# Reading a Nanobody Interface, One Mutation at a Time

The target is a putative thioesterase domain-containing protein from bacteria; thioesterases are enzymes that split thioester bonds. The binder is a nanobody, a single antibody domain that usually grips its target with three loops, CDR1, CDR2 and CDR3.

Target sequence: MSTESQELEFLSWLQQKIPLLQHMGIQSLAFDRQKLSLRAALAENINDKGTGFGGSMSALGTLSGWALVTLALRQQLGDYDVVIRDSQMHYLAPATADLRCVVEMPAARQWQGFADRLKQKGRARIALQVQVYSAQVLVFSMDANYTALQKTI

Starting nanobody: QVQLQESGGGLVQPGGSLRLSCTASESLSSLTSMGWYRQISGKERELVARIYLLLNITDYSDSVKGRFTITRDNTKNTVYLQMNSLKRGDTAVYYCNARVLSSFRVKDIWGQGTQVTVSS

Modelled complex:
């Protein structure tokens, strides 16, 4: 099964589990072990002025951070519950084209510490930054803290 | 897909040692983790030891801590369980397990099992 087919299968599963996502124009989700990218159509995420809706960018950003933590953990340790604890949004410019969310893996030292605590304590927090681009312009960023929990078995 | 070949079981006296081996048909870099479970007669399969290969984190059940050691050899695609200070209660079928990520979901792969008998 190709990498693209696996990503489409995950996205389909995710849209069934989180029904709102079916309405957000999500076109693709890709994870290469270092970076998660999520693309969504502008047309389904417009505000009253025809540019990117801030609420959509916040929701897509939250999803993107969640997906990075979830998929990295599945690759490295296993299946965990992942929830957002808090976030701070920065609305930087109007989005006038389709949306591309990008989340980089945290620094290796930070991630290792998170993973060690998660295995030892069954719970750990990790900070991420999410960036949203539109026509290669940074239009939104989010600083977010996620919690991973061992209780999903 | 990935297949596991186990070896090293057998009969040993209490206080003795055995080393189990499990060789994967693919590089260990393509796996999330490998480990050993055991099934004591009449009981459910239970974790013995696991190594998470990307982060090099190990996990042991309380009943084997300090006596058993899990290690790996990437060049042989093999994981070992060194079992020291064996007790009669360690008698069980030992199963190798590998976990692989398929379609971003964790999938378990099992070996056929090898008998370890601790008896005088």

Residues are numbered sequentially along each chain as shown. Every structure here, and every verdict on binding, comes from computation; nothing has been measured at the bench.

## The site and the three loops

The modelled site is mostly helical. One part of the target supplies Gln6, Glu7 and Phe10, another runs from Leu71 to Leu77, and a third includes Trp111, Gln112, Ala115 and Lys119. Phe31, on a strand, adds a greasy patch.

In the starting nanobody, CDR1 places Thr32 against Gln75. CDR2 brings Tyr52, Leu54, Leu55, Ile57 and Asp59 to the stretch around Leu77 and Lys119, with Asp59 forming a salt bridge to Lys119. CDR3 sets Leu101 on Arg74 and Gln75, Ser103 near Gln6 and Glu9, and Phe104 among Gln6, Glu7, Phe10 and Leu71.

Each round changes one binder residue in the current lead, which is at first the starting nanobody.

## First looks at CDR1, CDR3 and CDR2

Round 1. What would you expect p.Thr32Tyr to do to the strength of binding, if anything? Thr32 is a small CDR1 residue resting against the target's Gln75, and tyrosine is much larger and aromatic.

Result: Probably weaken it, and by a large margin, so the starting nanobody remains the current lead. The model no longer settles on a reliable placement for the binder, so there are no new contacts to read. Tyrosine's bulk may be too much for this spot.

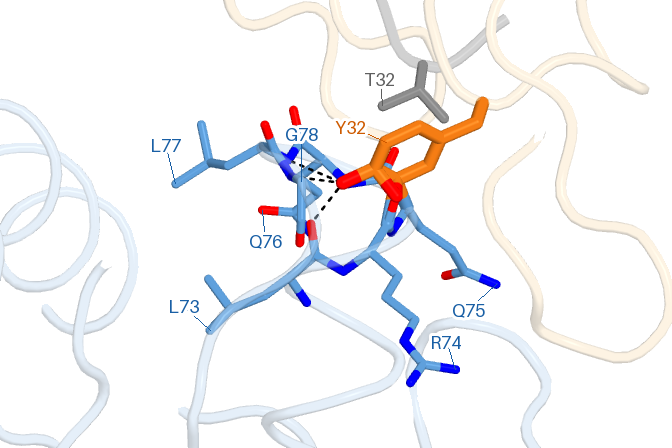
Close-up of p.Thr32Tyr near target residues Arg74, Gln75, Gln76 and Leu77, with the old side chain in gray, the new one in orange and the target in blue. These views use one predicted model apiece and draw its polar contacts as dashes; the discussion ignores those that don't recur across predictions.

Round 2. Does p.Val106Thr reduce binding to the target? Val106 sits in CDR3 and makes only glancing contact with the target's Arg74 and Gly78. Threonine is similar in size but carries a hydroxyl group.

Result: No, it is predicted to increase it, by a clear step, and the mutation is carried forward. Thr106 itself holds no lasting contact. Elsewhere, binder Thr32 now reaches target Leu77, and Ile57 reaches Asp116. Those shifts accompany the gain, but the contacts don't show how position 106 would cause them.

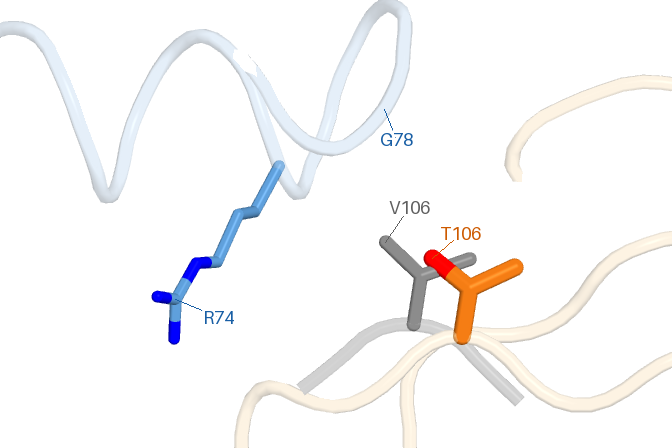
Close-up of p.Val106Thr near target residues Arg74 and Gly78.

Round 3. How does p.Leu55Phe change affinity for the target? Leu55, in CDR2, nestles against the target's Gln76, Leu77 and Gln112, and its backbone hydrogen-bonds to Gln112. Phenylalanine stays greasy but is larger.

Result: It probably lowers it, severely, and the current lead stands. The predicted complex loses its dependable arrangement. Since the greasy character is kept, the added size is the likelier problem.

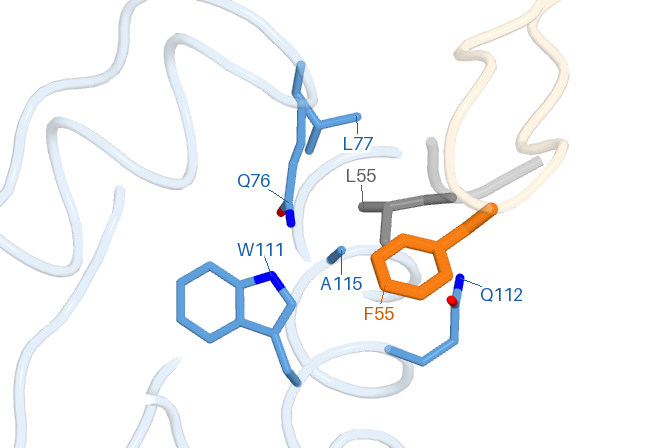
Close-up of p.Leu55Phe, laid onto the earlier design's pose, near target residues Gln76, Leu77, Trp111, Gln112 and Ala115.

Round 4. Is the p.Tyr52Arg variant predicted to bind the target more strongly? Tyr52, also in CDR2, lies against the target's Leu77 and Lys119 and hydrogen-bonds to Lys119. Arginine brings a positive charge.

Result: No, it appears to bind far more weakly, and the mutation is dropped. Again the model gives no trustworthy placement. A plausible reason is charge: arginine and Lys119 are both positive and should repel each other.

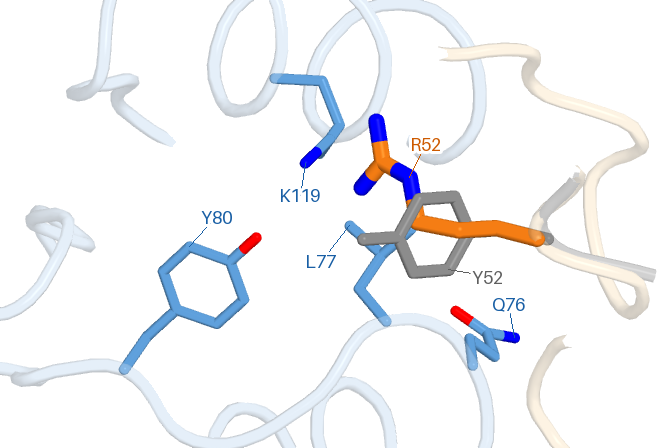
Close-up of p.Tyr52Arg, laid onto the earlier design's pose, near target residues Gln76, Leu77, Tyr80 and Lys119.

## CDR3 position 101, beside Arg74 and Phe31

Round 5. Is binding gained or reduced with p.Leu101Phe? Leu101 covers the target's Arg74 and Gln75. Phenylalanine is also greasy, but larger and aromatic.

Result: Gained, by a clear step in the predictions, and this becomes the current lead. Phe101 keeps both neighbors and adds target Phe31, probably because the larger ring reaches further. Binder Leu55 also gains Ala115, and Thr106 now hydrogen-bonds to the backbone of Arg74. There are losses too: Ser103 gives up its hydrogen bond to Glu9, and Phe104 leaves Gln6.

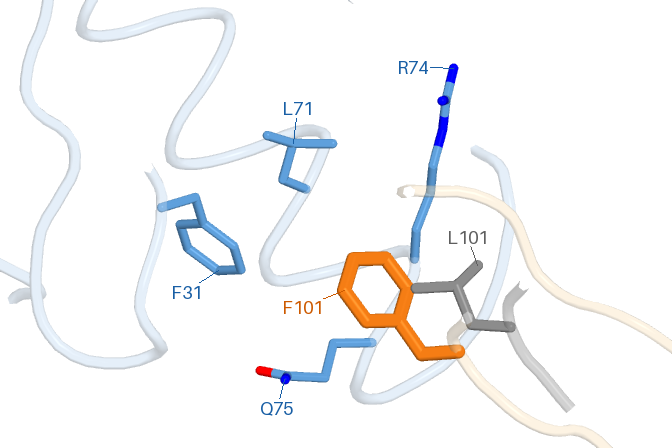
Close-up of p.Leu101Phe near target residues Phe31, Leu71, Arg74 and Gln75.

Round 6. Would p.Phe101Tyr disrupt binding to the target? Phe101 now touches Phe31, Arg74 and Gln75. Tyrosine keeps the aromatic ring and adds a hydroxyl group.

Result: Yes, binding is predicted to be badly disrupted, so Phe101 stays. Tyr101 keeps Arg74 and Gln75 but loses Phe31. Further off, Thr32 loses Gln75, Leu55 loses Ala115, and Thr106 loses its hydrogen bond to Arg74. The polar hydroxyl may sit poorly beside greasy Phe31.

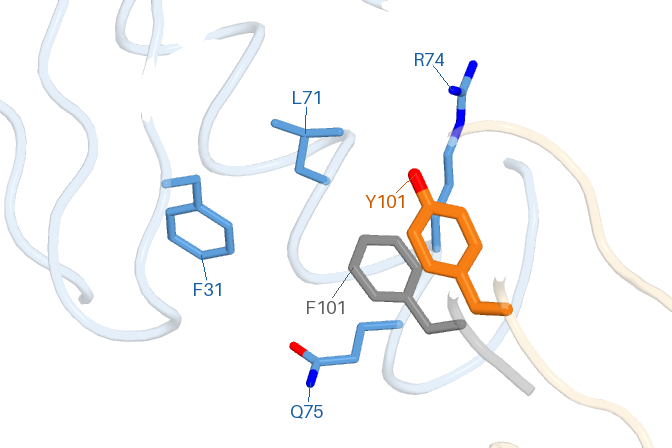
Close-up of p.Phe101Tyr near target residues Phe31, Leu71, Arg74 and Gln75.

## Around the Gln75 to Leu77 stretch

Round 7. What effect, if any, would you expect p.Thr32Ile to have on binding strength? In the current lead, Thr32 touches the target's Gln75, Gln76 and Leu77, and its side chain hydrogen-bonds to the backbone of Gln75. Isoleucine is greasier and cannot make that bond.

Result: It probably weakens it, plainly though not drastically, and threonine is kept. Ile32 still lies against all three residues, but the hydrogen bond is gone, which is the likely cost. Thr106's bond to the backbone of Arg74 also disappears.

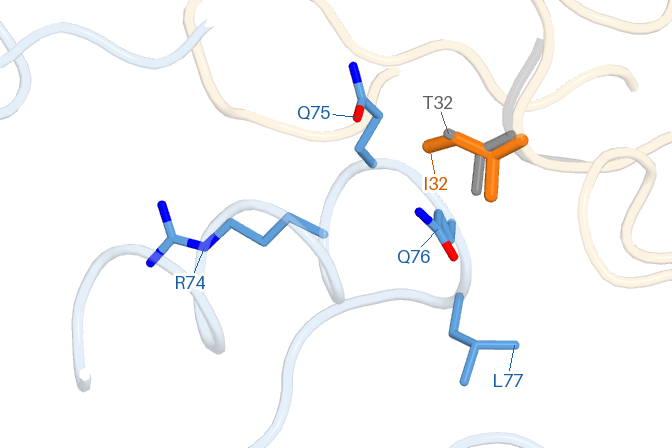
Close-up of p.Thr32Ile near target residues Arg74, Gln75, Gln76 and Leu77.

Round 8. Does p.Leu55Arg reduce binding to the target? Leu55 now contacts Gln76, Leu77, Gln112 and Ala115, alongside its backbone hydrogen bond to Gln112. Arginine is long and positively charged.

Result: Yes, it is predicted to reduce it greatly, and Leu55 remains. No believable docked arrangement emerges. A charged side chain is probably a poor substitute for a greasy one beside Leu77 and Ala115.

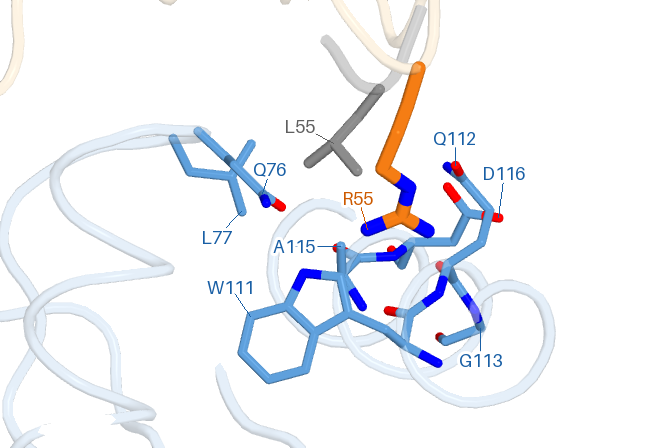
Close-up of p.Leu55Arg, laid onto the earlier design's pose, near target residues Gln76, Leu77, Trp111, Gln112 and Ala115.

Round 9. How does p.Thr106Gln change affinity for the target? The side chain of Thr106 hydrogen-bonds to the backbone of Arg74. Glutamine is longer and can also form hydrogen bonds.

Result: It probably lowers it, by a clear but moderate amount, so Thr106 is retained. Gln106 actually bonds to the backbone of both Arg74 and Leu77. Meanwhile, binder Phe101 loses Phe31. The longer side chain may disturb its surroundings enough to outweigh the extra bond.

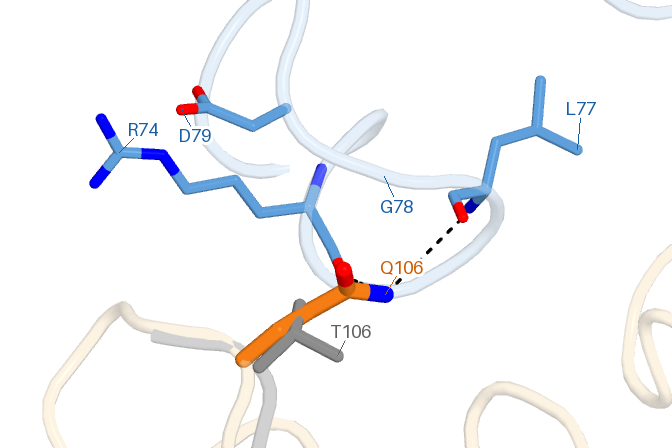
Close-up of p.Thr106Gln near target residues Arg74, Leu77, Gly78 and Asp79.

Round 10. Is the p.Ser103Gly variant predicted to bind the target more strongly? Ser103, in CDR3, rests on the target's Gln6 and hydrogen-bonds to it through its backbone. Glycine has no side chain beyond a hydrogen.

Result: No, it appears comparable, and the current lead is left as it is. Gly103 only grazes Gln6, and the backbone hydrogen bond is no longer seen. The contact at Gln6 therefore seems to add little to the prediction.

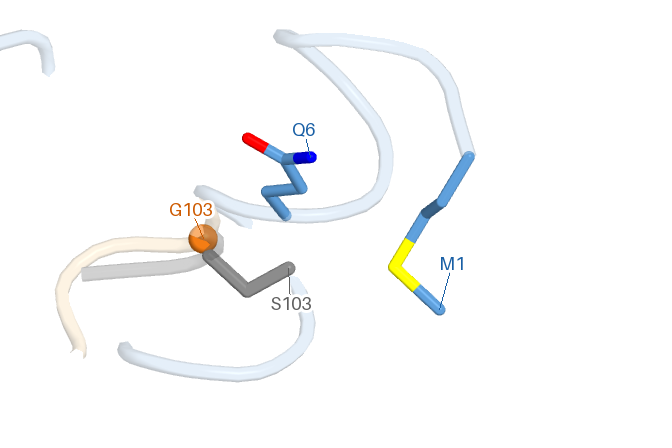
Close-up of p.Ser103Gly near target residues Met1 and Gln6.

## The CDR2 pocket and the CDR3 aromatic

Round 11. Is binding gained or reduced with p.Leu55Phe, now retried with Phe101 in place? Leu55 still touches Gln76, Leu77, Gln112 and Ala115, with its backbone bonded to Gln112.

Result: Reduced, according to the model, though less severely than in the earlier background; the current lead holds. This time the placement is clear. Phe55 keeps every contact and adds Trp111, so the contacts alone don't explain the loss. Crowding from the larger ring remains a possibility.

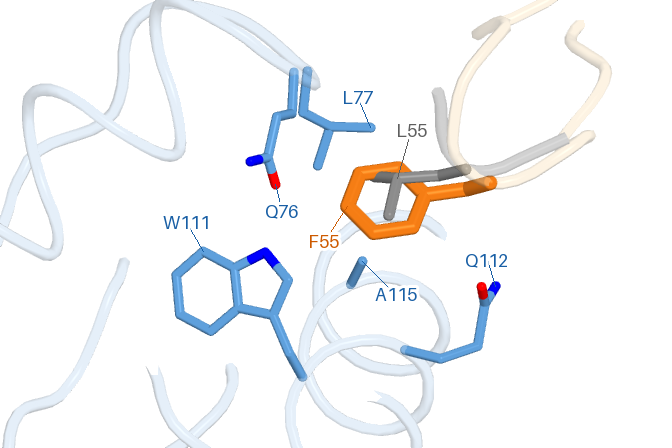
Close-up of p.Leu55Phe near target residues Gln76, Leu77, Trp111, Gln112 and Ala115.

Round 12. Would p.Phe101Val disrupt binding to the target? Phe101 spans Phe31, Arg74 and Gln75. Valine is greasy but much smaller, with no ring.

Result: Yes, binding is predicted to be heavily disrupted, and Phe101 stays. Val101 keeps Arg74 and Gln75 but not Phe31, probably because it is too short. Thr32 also loses Leu77, and Tyr52 loses Lys119 altogether. A new salt bridge between binder Arg105 and target Glu9 does not rescue the design, nor does added contact between Asp59 and Lys119.

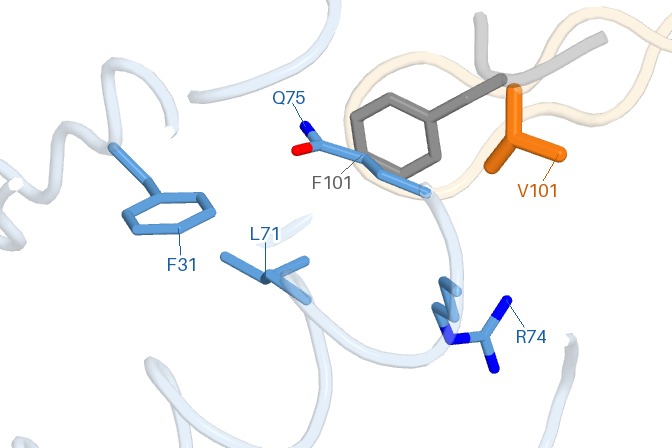
Close-up of p.Phe101Val near target residues Phe31, Leu71, Arg74 and Gln75.

## From the rim back to the pocket

Round 13. What would p.Ser30Lys do to the strength of binding, if anything? Ser30 is in CDR1 and has no lasting contact with the target. Lysine is longer and positively charged.

Result: Probably nothing, so the current lead is unchanged. Lys30 finds no stable partner on the target either, which fits the flat outcome.

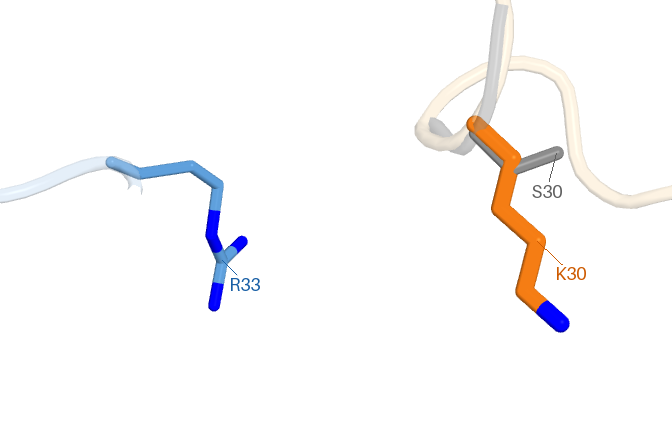
Close-up of p.Ser30Lys near target residue Arg33.

Round 14. Does p.Leu55Val reduce binding to the target? Leu55 has the same contacts as before: Gln76, Leu77, Gln112 and Ala115, plus the backbone bond to Gln112. Valine is greasy and slightly smaller.

Result: No, predicted binding holds, though without an improvement to carry forward. Val55 keeps Gln76, Leu77 and the backbone hydrogen bond, while side-chain contact with Gln112 and Ala115 drops away. A compact greasy residue seems to be enough here.

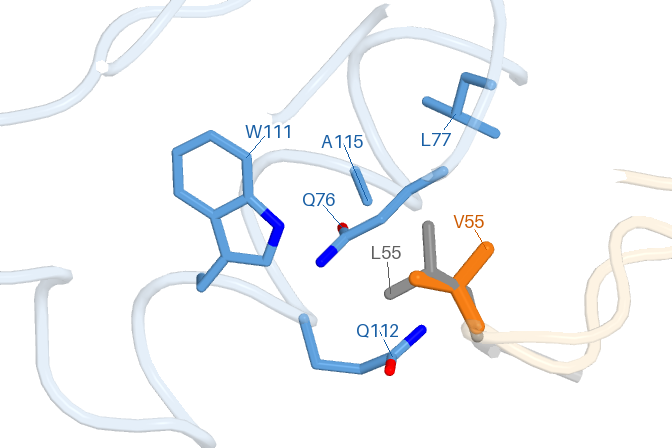
Close-up of p.Leu55Val near target residues Gln76, Leu77, Trp111, Gln112 and Ala115.

Round 15. How does p.Ser103Asn change affinity for the target? Ser103 touches Gln6 and bonds to it through its backbone. Asparagine is larger and still polar.

Result: It probably leaves it about the same, and Ser103 is kept. Asn103 holds on to Gln6 and adds Met1, while binder Arg105 forms a salt bridge with Glu9. These extra contacts bring no predicted benefit, and the structure doesn't say why.

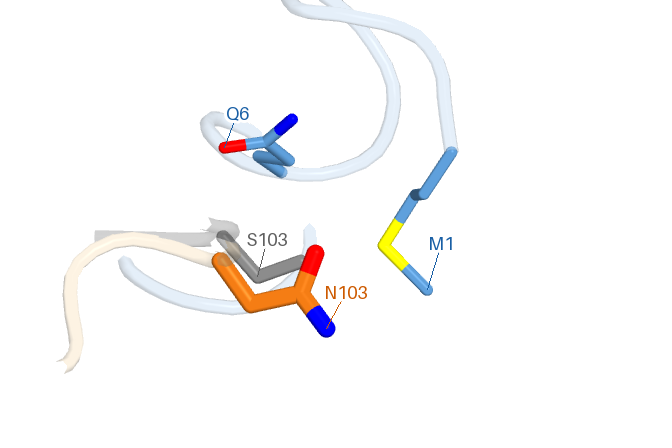
Close-up of p.Ser103Asn near target residues Met1 and Gln6.

Round 16. Is the p.Leu55Gly variant predicted to bind the target more strongly? The mutation strips away the side chain that meets Gln76, Leu77, Gln112 and Ala115.

Result: No, it appears to bind far more weakly, so Leu55 stays. Gly55 has just a faint touch on Gln112, and the backbone hydrogen bond is lost. Neighboring Leu54 picks up Gln112, but that does not make up the difference. The missing greasy bulk is the likely reason.

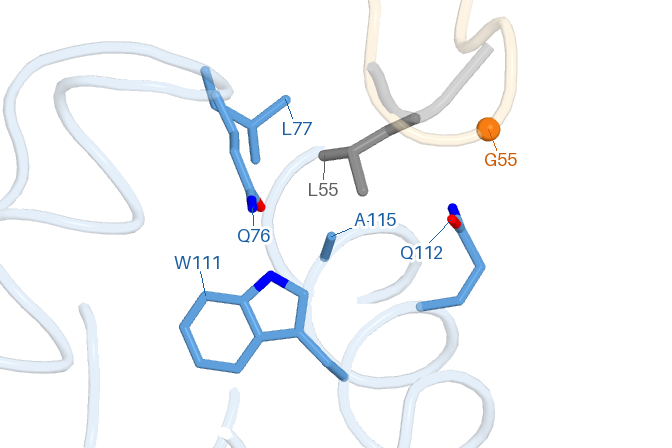
Close-up of p.Leu55Gly near target residues Gln76, Leu77, Trp111, Gln112 and Ala115.

Round 17. Is binding gained or reduced with p.Leu55Gln? Glutamine is close to leucine in size but polar, and it would face the same four target residues.

Result: Reduced, by a large margin in the predictions, and the current lead is kept. The model cannot place this variant reliably. With size nearly matched, polarity is the more likely culprit.

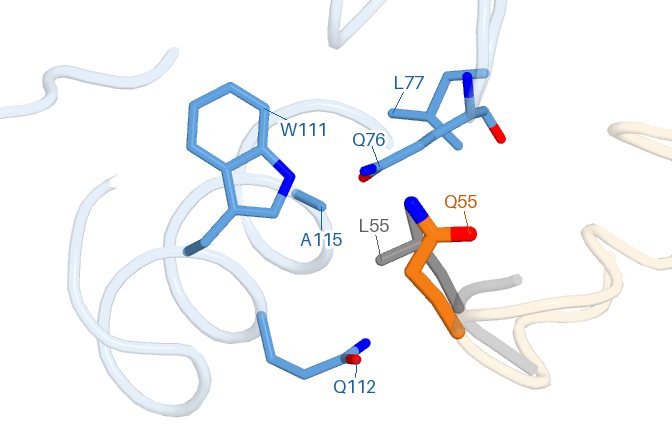
Close-up of p.Leu55Gln, laid onto the earlier design's pose, near target residues Gln76, Leu77, Trp111, Gln112 and Ala115.

## What this target wants from a binder

The best design overall is the starting nanobody with two mutations, p.Val106Thr and p.Leu101Phe. It is predicted to bind far better than the start, with a confidently modelled interface.

Final nanobody: QVQLQESGGGLVQPGGSLRLSCTASESLSSLTSMGWYRQISGKERELVARIYLLLNITDYSDSVKGRFTITRDNTKNTVYLQMNSLKRGDTAVYYCNARVFSSFRTKDIWGQGTQVTVSS

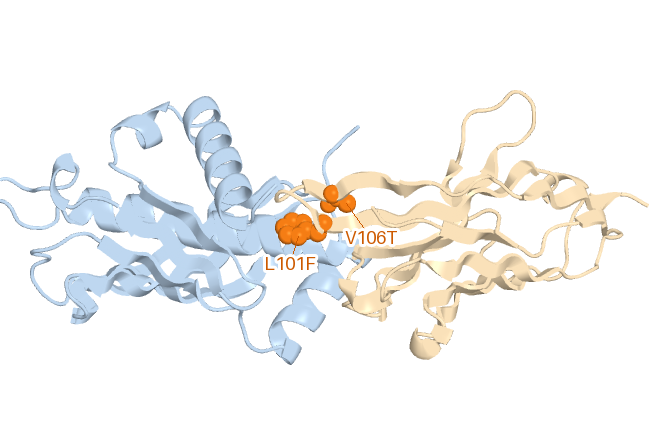
The whole final complex, with the target in pale blue, the binder in pale orange and the side chains that differ from the start as orange spheres.

The predictions favor a greasy aromatic at position 101, where phenylalanine reaches target Phe31 as well as Arg74 and Gln75. Leucine is weaker there, and tyrosine and valine, which both miss Phe31, are much weaker.

At position 55, they favor a compact greasy side chain against Leu77. Leucine and valine look equivalent. Phenylalanine does worse in both backgrounds, while glycine, arginine and glutamine do much worse, so this is a place to avoid excess bulk, charge, polarity or an empty space.

Position 32 favors a small side chain that can hydrogen-bond to the backbone of Gln75, as threonine does. Position 106 also favors threonine over both valine and glutamine, though its first gain came without a direct contact to explain it.

Near Lys119, the predictions argue against adding positive charge at position 52, where tyrosine serves well. Asp59 forms a salt bridge with the same lysine, and Phe104 fills a greasy area around Phe10, Phe31 and Leu71. Both look valuable, but neither was varied, so their importance is inferred from contacts alone.

Positions 30 and 103 appear tolerant, at least to the changes tried. They may be better places to adjust other properties than to seek affinity. A wider lesson is that extra contacts don't guarantee a better prediction: Phe55, Gln106 and Asn103 each gained some, and none improved the design.